Target, the MxaH protein of Gammaproteobacteria: MFLAGLGVARLNPPEPVPVTPAPQARPAIDAEIAKLTESMYVARQLDVGEVDAARDYLALSMDLDILALAEQLEALGPQRRAAALSVLAEIHEYRENYPSIIETRDKTRQPDLAAMRSDVDAVLERAAALAPAGRLQF

Starting nanobody, numbered sequentially along its chain: EVQLVESGGGLVQPGRSLTLSCAASGFTISNKFMGWYRQAPGKQRELVAAILRTRTYYADSVKGRFTISRDNAKNSIYLQMNSLRPEDTALYYCAAELYVDSEYKTYWGQGTQVTVSS

Co-folded model of the target and the binder:
Amino acid sequence: MFLAGLGVARLNPPEPVPVTPAPQARPAIDAEIAKLTESMYVARQLDVGEVDAARDYLALSMDLDILALAEQLEALGPQRRAAALSVLAEIHEYRENYPSIIETRDKTRQPDLAAMRSDVDAVLERAAALAPAGRLQF
Amino acid sequence: EVQLVESGGGLVQPGRSLTLSCAASGFTISNKFMGWYRQAPGKQRELVAAILRTRTYYADSVKGRFTISRDNAKNSIYLQMNSLRPEDTALYYCAAELYVDSEYKTYWGQGTQVTVSS
Repeated sequence: MFLAGLGVARLNPPEPVPVTPAPQARPAIDAEIAKLTESMYVARQLDVGEVDAARDYLALSMDLDILALAEQLEALGPQRRAAALSVLAEIHEYRENYPSIIETRDKTRQPDLAAMRSDVDAVLERAAALAPAGRLQF
Repeated sequence: EVQLVESGGGLVQPGRSLTLSCAASGFTISNKFMGWYRQAPGKQRELVAAILRTRTYYADSVKGRFTISRDNAKNSIYLQMNSLRPEDTALYYCAAELYVDSEYKTYWGQGTQVTVSS
């Protein structure tokens, strides 16, 4: 202790506790920049006639966003969790009616992505089972 | 010509760290789905981590230990591997998913060996 008397001083509480997660100021700006950048990329692909490339990019981007949202579901409050489940269920229904080349291709032509795609499918299927049936979703 | 060149593999002790690099040429990586895969002897190749712009995916076995990143200026992706375990021993491949000639193709590097042993 007395040679460690400085060690007791080292037990000082850290400098002011890191601020409780800031309300969305800086991460929200970075997310907005990323979203705008992605939207611009898709718009350019459509303008130059690369429709399949644009569609494939959106499908992949949505898959990663689906997985990221699923990891946060338990931390959301009830209203936001219900909204998240609703959009996931809508995506599930959309993909049942309009399957994309990337969804079909990943399962049959590129088995190396199968684990990631299976995770996406499981999230969408669970959301479809949990969301209120028969409601219109926008 | 599309080319992916991995580097940074080696022999390390358990608990140590390595950084893998993948330099791409023949295309710009900024908007491409890219990833790291690994194949251990006698096992199927598996996706370890993937990146598309700002979004990432990690296999459960590496979450919290591995980090994928991209440097558009160097046209390269990286895999930071921390807290390495013997089960991480594998040949690690960089891959890119490109839409070429109206066909979706996967391009692979040659692989870099990572060996984790005492």

Every structure and outcome here comes from computer prediction, not from measurement.

## Design 1: Lys105

Q: Binder Lys105, in CDR3, has no steady contact with the target. Can p.Lys105Thr matter?

A: Yes, it brings a predicted gain and becomes the template, the base for further swaps. Thr105 finds no steady partner either. Binder Arg55 now rests against target Ser61, but the contacts offer no clear explanation.

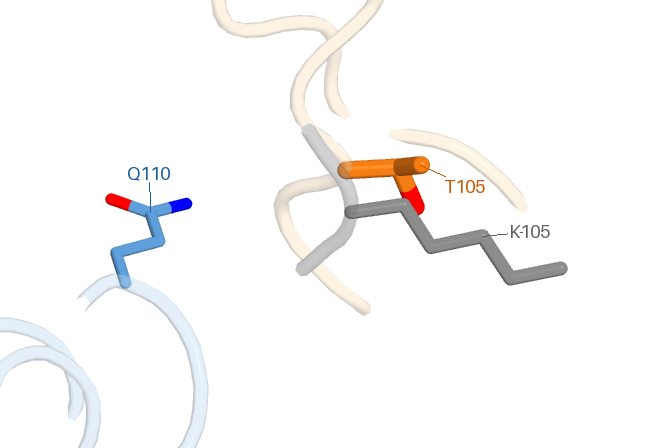
The p.Lys105Thr swap near target Gln110, with the old side chain gray, the new one orange and target residues blue. These views use one predicted model apiece and draw its polar contacts as dashes; a bond that most other predictions lack is treated as absent in the text.

## Design 2: Arg53

Q: In CDR2, Arg53 lies against target Thr37 and Glu38. What does p.Arg53Gln do?

A: The modelled interaction gets stronger, and the swap joins the template. Gln53 touches only Glu38, suggesting that this position needs no positive charge despite its acidic neighbor.

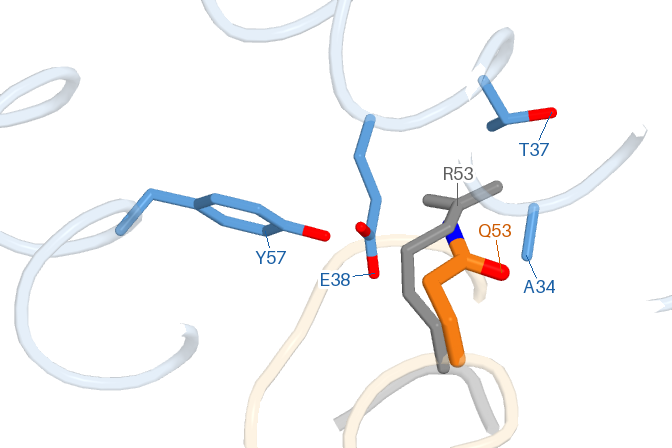
The p.Arg53Gln swap with target Ala34, Thr37 and Glu38.

## Design 3: Arg55, Tyr57 and Tyr58

Q: In CDR2, Arg55 forms salt bridges with target Glu38 and Asp65, hydrogen-bonds to Ser61 and touches Leu64. Binder Tyr57 meets target Leu67, Met116 and Asp119, while binder Tyr58 has no steady partner. How do p.Arg55Tyr, p.Tyr57Trp and p.Tyr58Phe fare together?

A: The predicted loss is large. No reliable binding arrangement emerges. Losing the salt bridges is a plausible cause, though the swaps cannot be separated here.

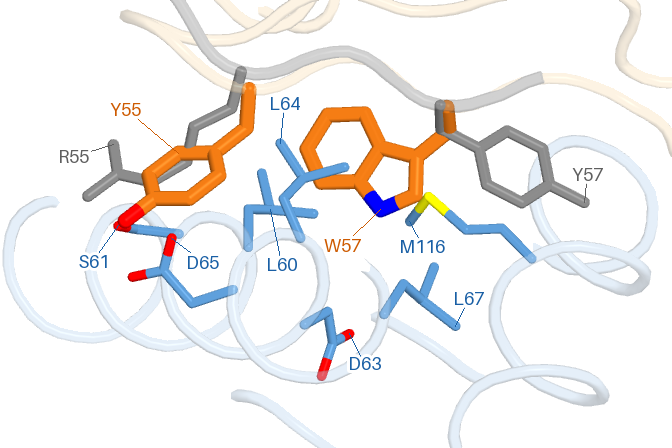
The p.Arg55Tyr and p.Tyr57Trp swaps, overlaid on the template's pose, near target Leu64, Asp65 and Met116.

## Design 4: Tyr99

Q: Tyr99 of CDR3 touches target Ala53 and Arg105. What comes of enlarging its ring with p.Tyr99Trp?

A: Predicted binding is about the same, so the template stays. Trp99 keeps Ala53 and trades Arg105 for target Asp52, perhaps an even exchange. Binder Arg55 loses its hydrogen bond to target Ser61.

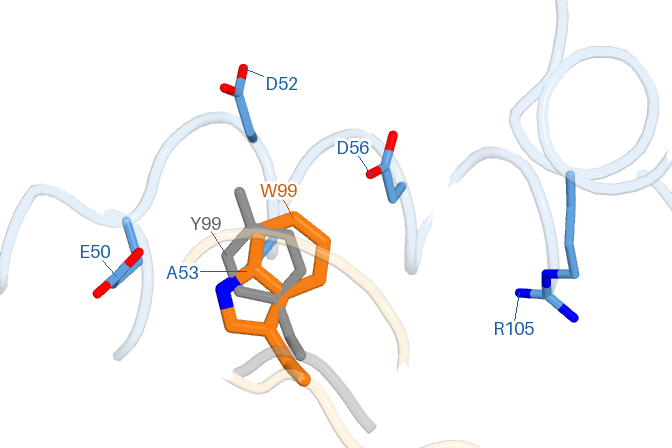
The p.Tyr99Trp swap with target Asp52, Ala53 and Arg105.

## Design 5: Phe33, Thr54 and Arg55

Q: Phe33 of CDR1 sits among target Leu60, Leu64, Leu113 and Met116. Binder Thr54 grazes target Asp30 and Ala34, next to the salt-bridging Arg55. What follows from p.Phe33Arg, p.Thr54Tyr and p.Arg55His?

A: The modelled interface deteriorates sharply, leaving the binder's placement uncertain. Putting charge into a hydrophobic patch and removing it from an acidic one could both contribute.

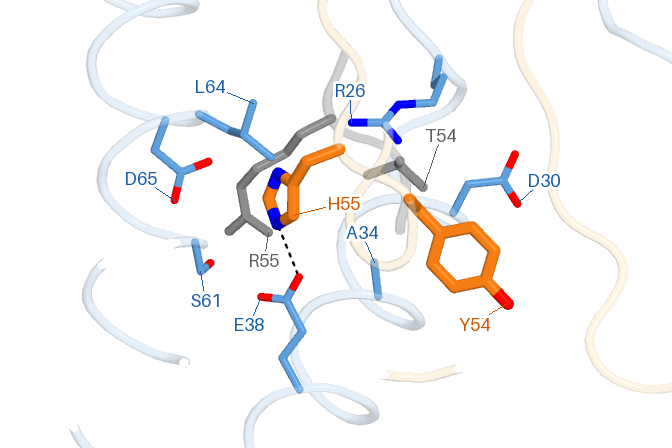
The p.Arg55His and p.Thr54Tyr swaps with target Asp30, Ala34, Glu38 and Asp65.

## Design 6: Thr56

Q: Thr56 of CDR2 only brushes target Leu64. Does p.Thr56Trp make a difference?

A: The modelled interaction holds level, and the swap is not kept. Even tryptophan merely skims target Arg26 and Leu64, so it probably buries little surface. Binder Arg55 again gives up its Ser61 hydrogen bond.

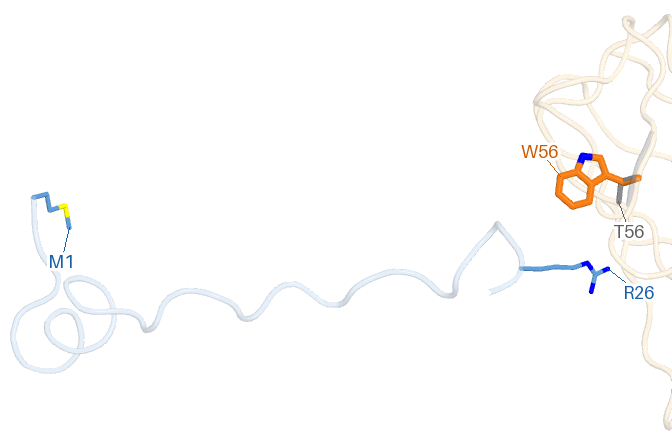
The p.Thr56Trp swap with target Met1 and Arg26.

## Design 7: Tyr57

Q: Binder Tyr57 rests on target Leu67 and Met116 and hydrogen-bonds to Asp119. What happens when p.Tyr57Phe removes its hydroxyl?

A: The swap is predicted to impair binding. Phe57 keeps both hydrophobic contacts, which points to the missing hydrogen bond as the cause.

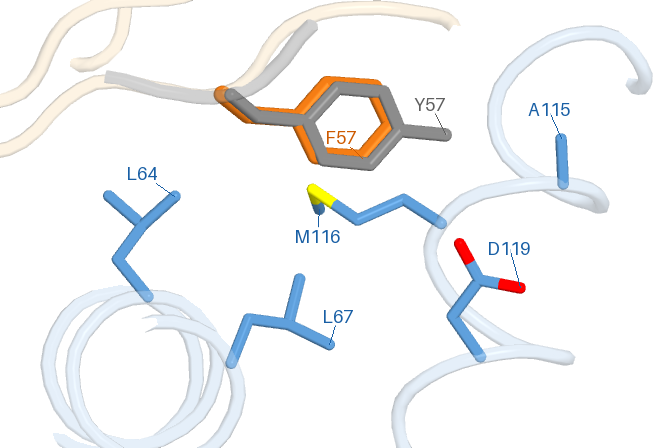
The p.Tyr57Phe swap with target Leu67, Met116 and Asp119.

## Design 8: Leu52, Gln53 and Arg55

Q: Leu52 of CDR2 nestles against target Tyr57, Leu60, Ser61 and Leu64. Binder Gln53 touches target Glu38, one of Arg55's salt-bridge partners. What about p.Leu52Ile, p.Gln53Tyr and p.Arg55Ile?

A: A large predicted loss follows, with no trustworthy complex to inspect. Isoleucine cannot replace arginine's charge, although the other swaps may share the blame.

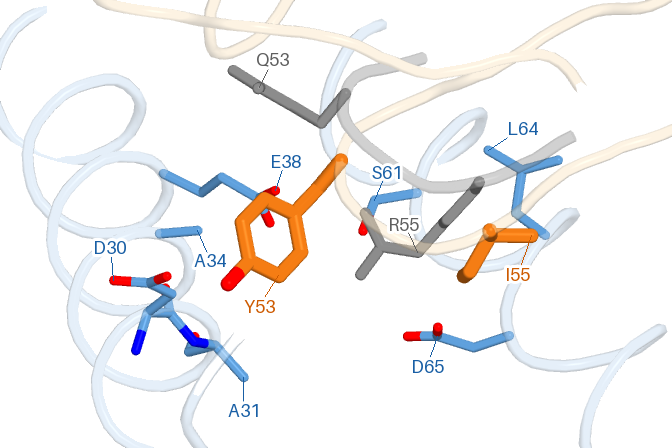
The p.Gln53Tyr and p.Arg55Ile swaps with target Ala34, Glu38 and Asp65.

## Design 9: Tyr99

Q: Binder Tyr99 still lies against target Ala53 and Arg105. How does p.Tyr99Phe compare?

A: There is no clear predicted gain or loss, and tyrosine stays. Phe99 touches target Glu50, Asp52 and Ala53, so this hydroxyl seems dispensable.

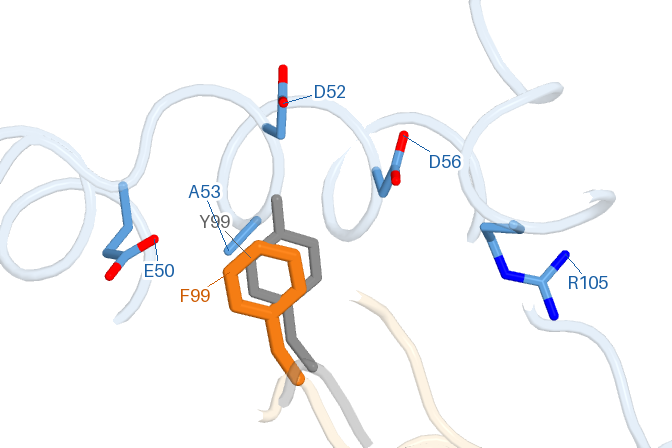
The p.Tyr99Phe swap with target Glu50, Asp52 and Ala53.

## Design 10: Arg55

Q: Binder Arg55 engages target Glu38, Ser61, Leu64 and Asp65. What does p.Arg55Phe do alone?

A: The modelled interaction gets much weaker, and the binder cannot be placed reliably. A rigid, uncharged ring presumably fits poorly between two carboxylates.

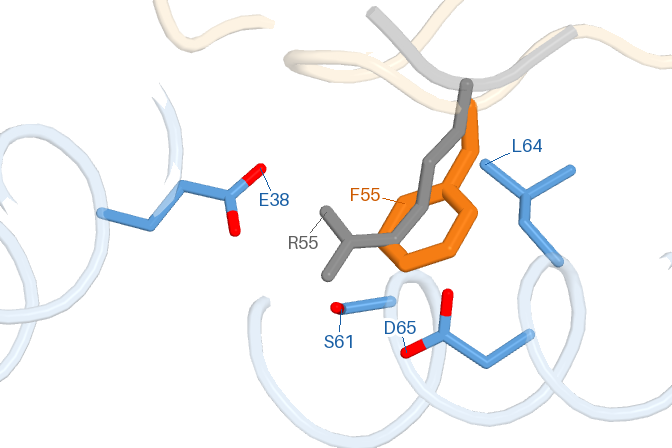
The p.Arg55Phe swap, overlaid on the template's pose, with target Glu38, Ser61, Leu64 and Asp65.

## Design 11: Gln53

Q: Binder Gln53 leans on target Glu38. What if p.Gln53Gly removes the side chain?

A: The modelled interface improves, making this the template. Gly53 only grazes target Ala34 and Glu38. However, binder Asn31 gains a backbone hydrogen bond to target Tyr57, Thr54 reaches target Ala31, and Arg55 bonds to the backbone of target Ser61, while Leu52 leaves target Leu60. Glycine may let the loop settle differently.

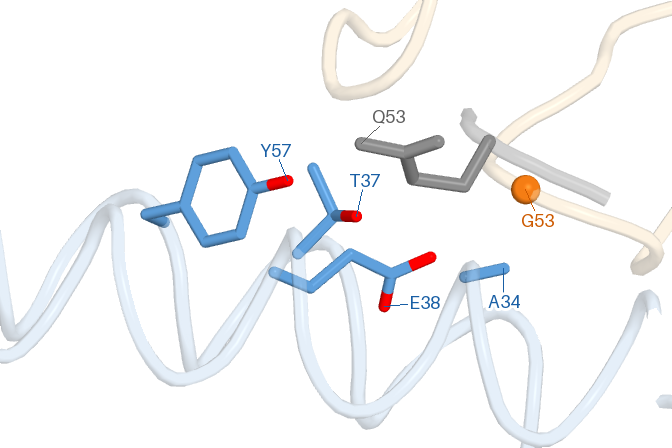
The p.Gln53Gly swap with target Ala34, Thr37 and Glu38.

## Design 12: Tyr99

Q: Binder Tyr99 now hydrogen-bonds to target Glu50 and touches Ala53. How does p.Tyr99Trp fare in this setting?

A: Predicted binding is essentially unchanged, and the template stands. Trp99 contacts target Asp52 and Ala53, perhaps offsetting the lost bond, while framework Tyr37 parts from target Leu113.

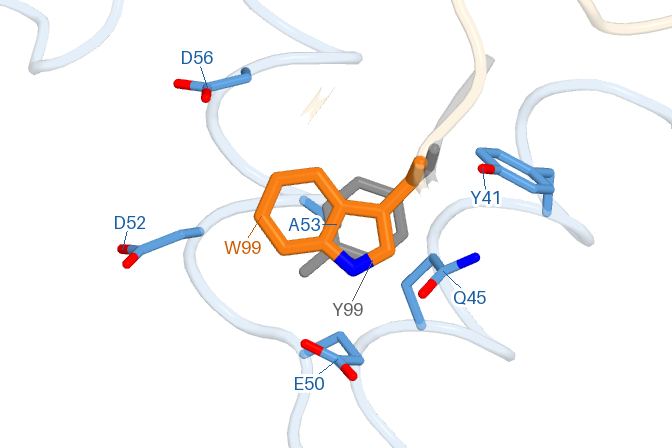
The p.Tyr99Trp swap with target Glu50, Asp52 and Ala53.

## Design 13: Tyr99

Q: What if p.Tyr99His replaces the same tyrosine, beside target Glu50 and Ala53, with a smaller polar ring?

A: The modelled interface is about as good, and the swap is set aside. His99 touches target Asp52 and Ala53 and hydrogen-bonds to Asp56, with several contacts rearranging elsewhere. This position appears to accept varied rings.

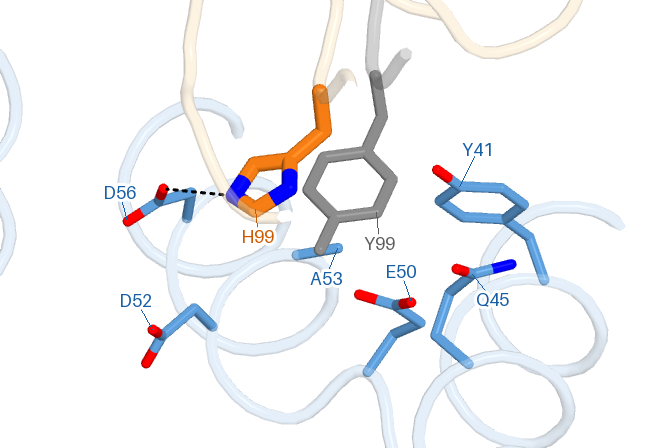
The p.Tyr99His swap with target Asp52, Ala53 and Asp56.

## Design 14: Tyr57

Q: Binder Tyr57 spans target Leu67, Met116 and Asp119. What is the effect of p.Tyr57Val?

A: It is predicted to impair binding severely. The binder shifts, Val57 touches only target Leu64, and binder Phe33 loses target Leu64 and Met116. Valine probably lacks the reach for the packing that phenylalanine preserves.

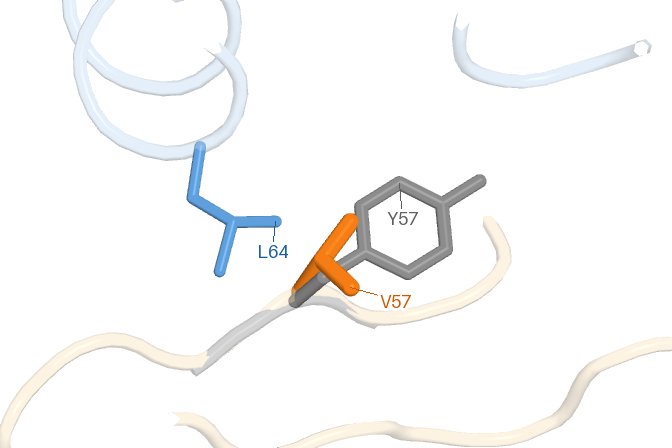
The p.Tyr57Val swap near target Leu64, with the old binder overlaid on the new pose.

## Design 15: Arg55

Q: Binder Arg55 still pairs with target Glu38 and Asp65, alongside Ser61 and Leu64. Where does p.Arg55Ser lead?

A: The modelled interaction gets weaker. Ser55 touches Leu64 and hydrogen-bonds to Asp65, but both salt bridges vanish. Being small and polar may explain why serine costs less than phenylalanine.

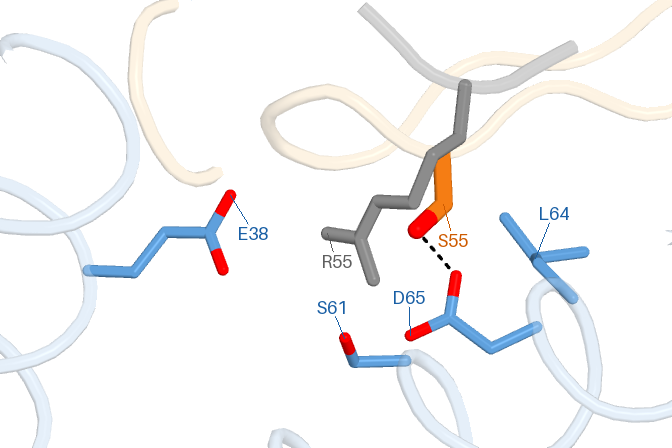
The p.Arg55Ser swap with target Glu38, Leu64 and Asp65.

## Design 16: Gly53, Glu97 and Tyr104

Q: Binder Gly53 skims target Ala34 and Glu38. In CDR3, Glu97 hydrogen-bonds to target Gln110, and Tyr104 lies on target Ala53, Asp56 and Tyr57. What do p.Gly53Gln, p.Glu97Leu and p.Tyr104Trp do together?

A: They yield a predicted gain, and all enter the template. Gln53 contacts target Ala34, Thr37 and Glu38, bonding to Ala34's backbone. Leu97 meets target Pro111. Trp104 keeps tyrosine's partners, adds target Tyr41 and Ile102, and hydrogen-bonds to Asp56. Broader packing may outweigh a salt bridge lost between framework Arg45 and target Asp112, but no single swap can be credited.

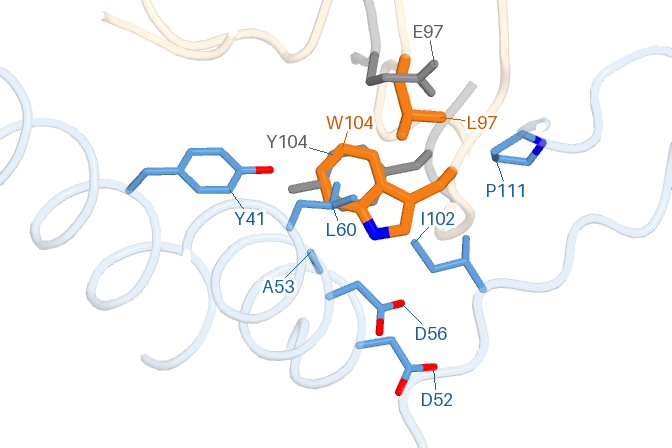
The p.Tyr104Trp and p.Glu97Leu swaps with target Tyr41, Asp56, Ile102 and Pro111.

## Design 17: Tyr57, Tyr99 and Trp104

Q: Besides their ring contacts, binder Tyr57, Tyr99 and Trp104 hydrogen-bond to target Asp119, Glu50 and Asp56, respectively. What results from p.Tyr57Pro, p.Tyr99Trp and p.Trp104Tyr?

A: The modelled interface deteriorates greatly, and the binder moves. Pro57 reaches only target Leu64, Trp99 retains the Glu50 bond, and Tyr104 lacks target Tyr41, Ala53 and Tyr57. Design 14 makes position 57 a likely contributor, though it is not isolated here.

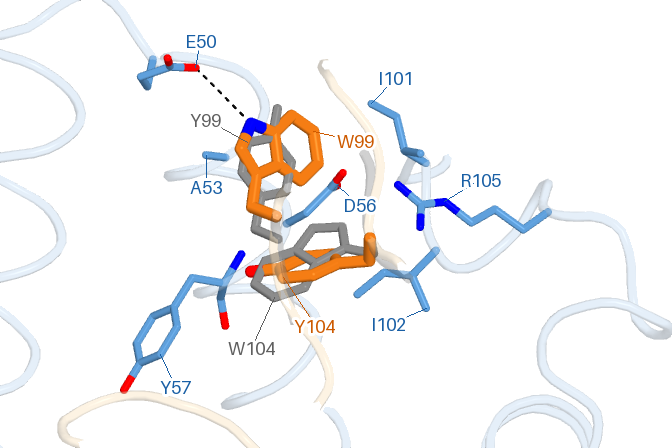
The p.Trp104Tyr and p.Tyr99Trp swaps with target Glu50, Ala53, Asp56 and Ile102.

## What the predictions favor

Design 16 is the best overall, with a confidently modelled interface and a large predicted gain over the start. It carries p.Arg53Gln, p.Glu97Leu, p.Tyr104Trp and p.Lys105Thr.

Its sequence: EVQLVESGGGLVQPGRSLTLSCAASGFTISNKFMGWYRQAPGKQRELVAAILQTRTYYADSVKGRFTISRDNAKNSIYLQMNSLRPEDTALYYCAALLYVDSEWTTYWGQGTQVTVSS

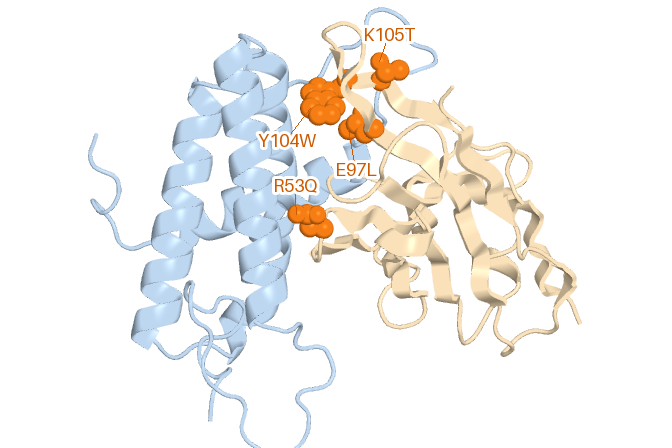
The whole final complex, with the target pale blue, the binder pale orange and side chains that differ from the start as orange spheres.

The predictions favor two CDR2 anchors: arginine at 55, whose long, positive side chain reaches target Glu38 and Asp65, and tyrosine at 57, with a ring for target Leu67 and Met116 and a hydroxyl for Asp119. Hydrophobic binder residues Phe33 and Leu52 cover the patch around target Leu64, although neither is tested alone.

In CDR3, threonine is preferred to lysine at 105, and Leu97 and Trp104 are favored as a set with Gln53. Position 53 does better uncharged, 99 tolerates several aromatic rings, and extra bulk at 56 adds nothing evident. For predicted binding, the swaps to avoid are those that remove the charge at 55, especially for a bulky hydrophobic group, or strip the hydroxyl or ring from binder Tyr57.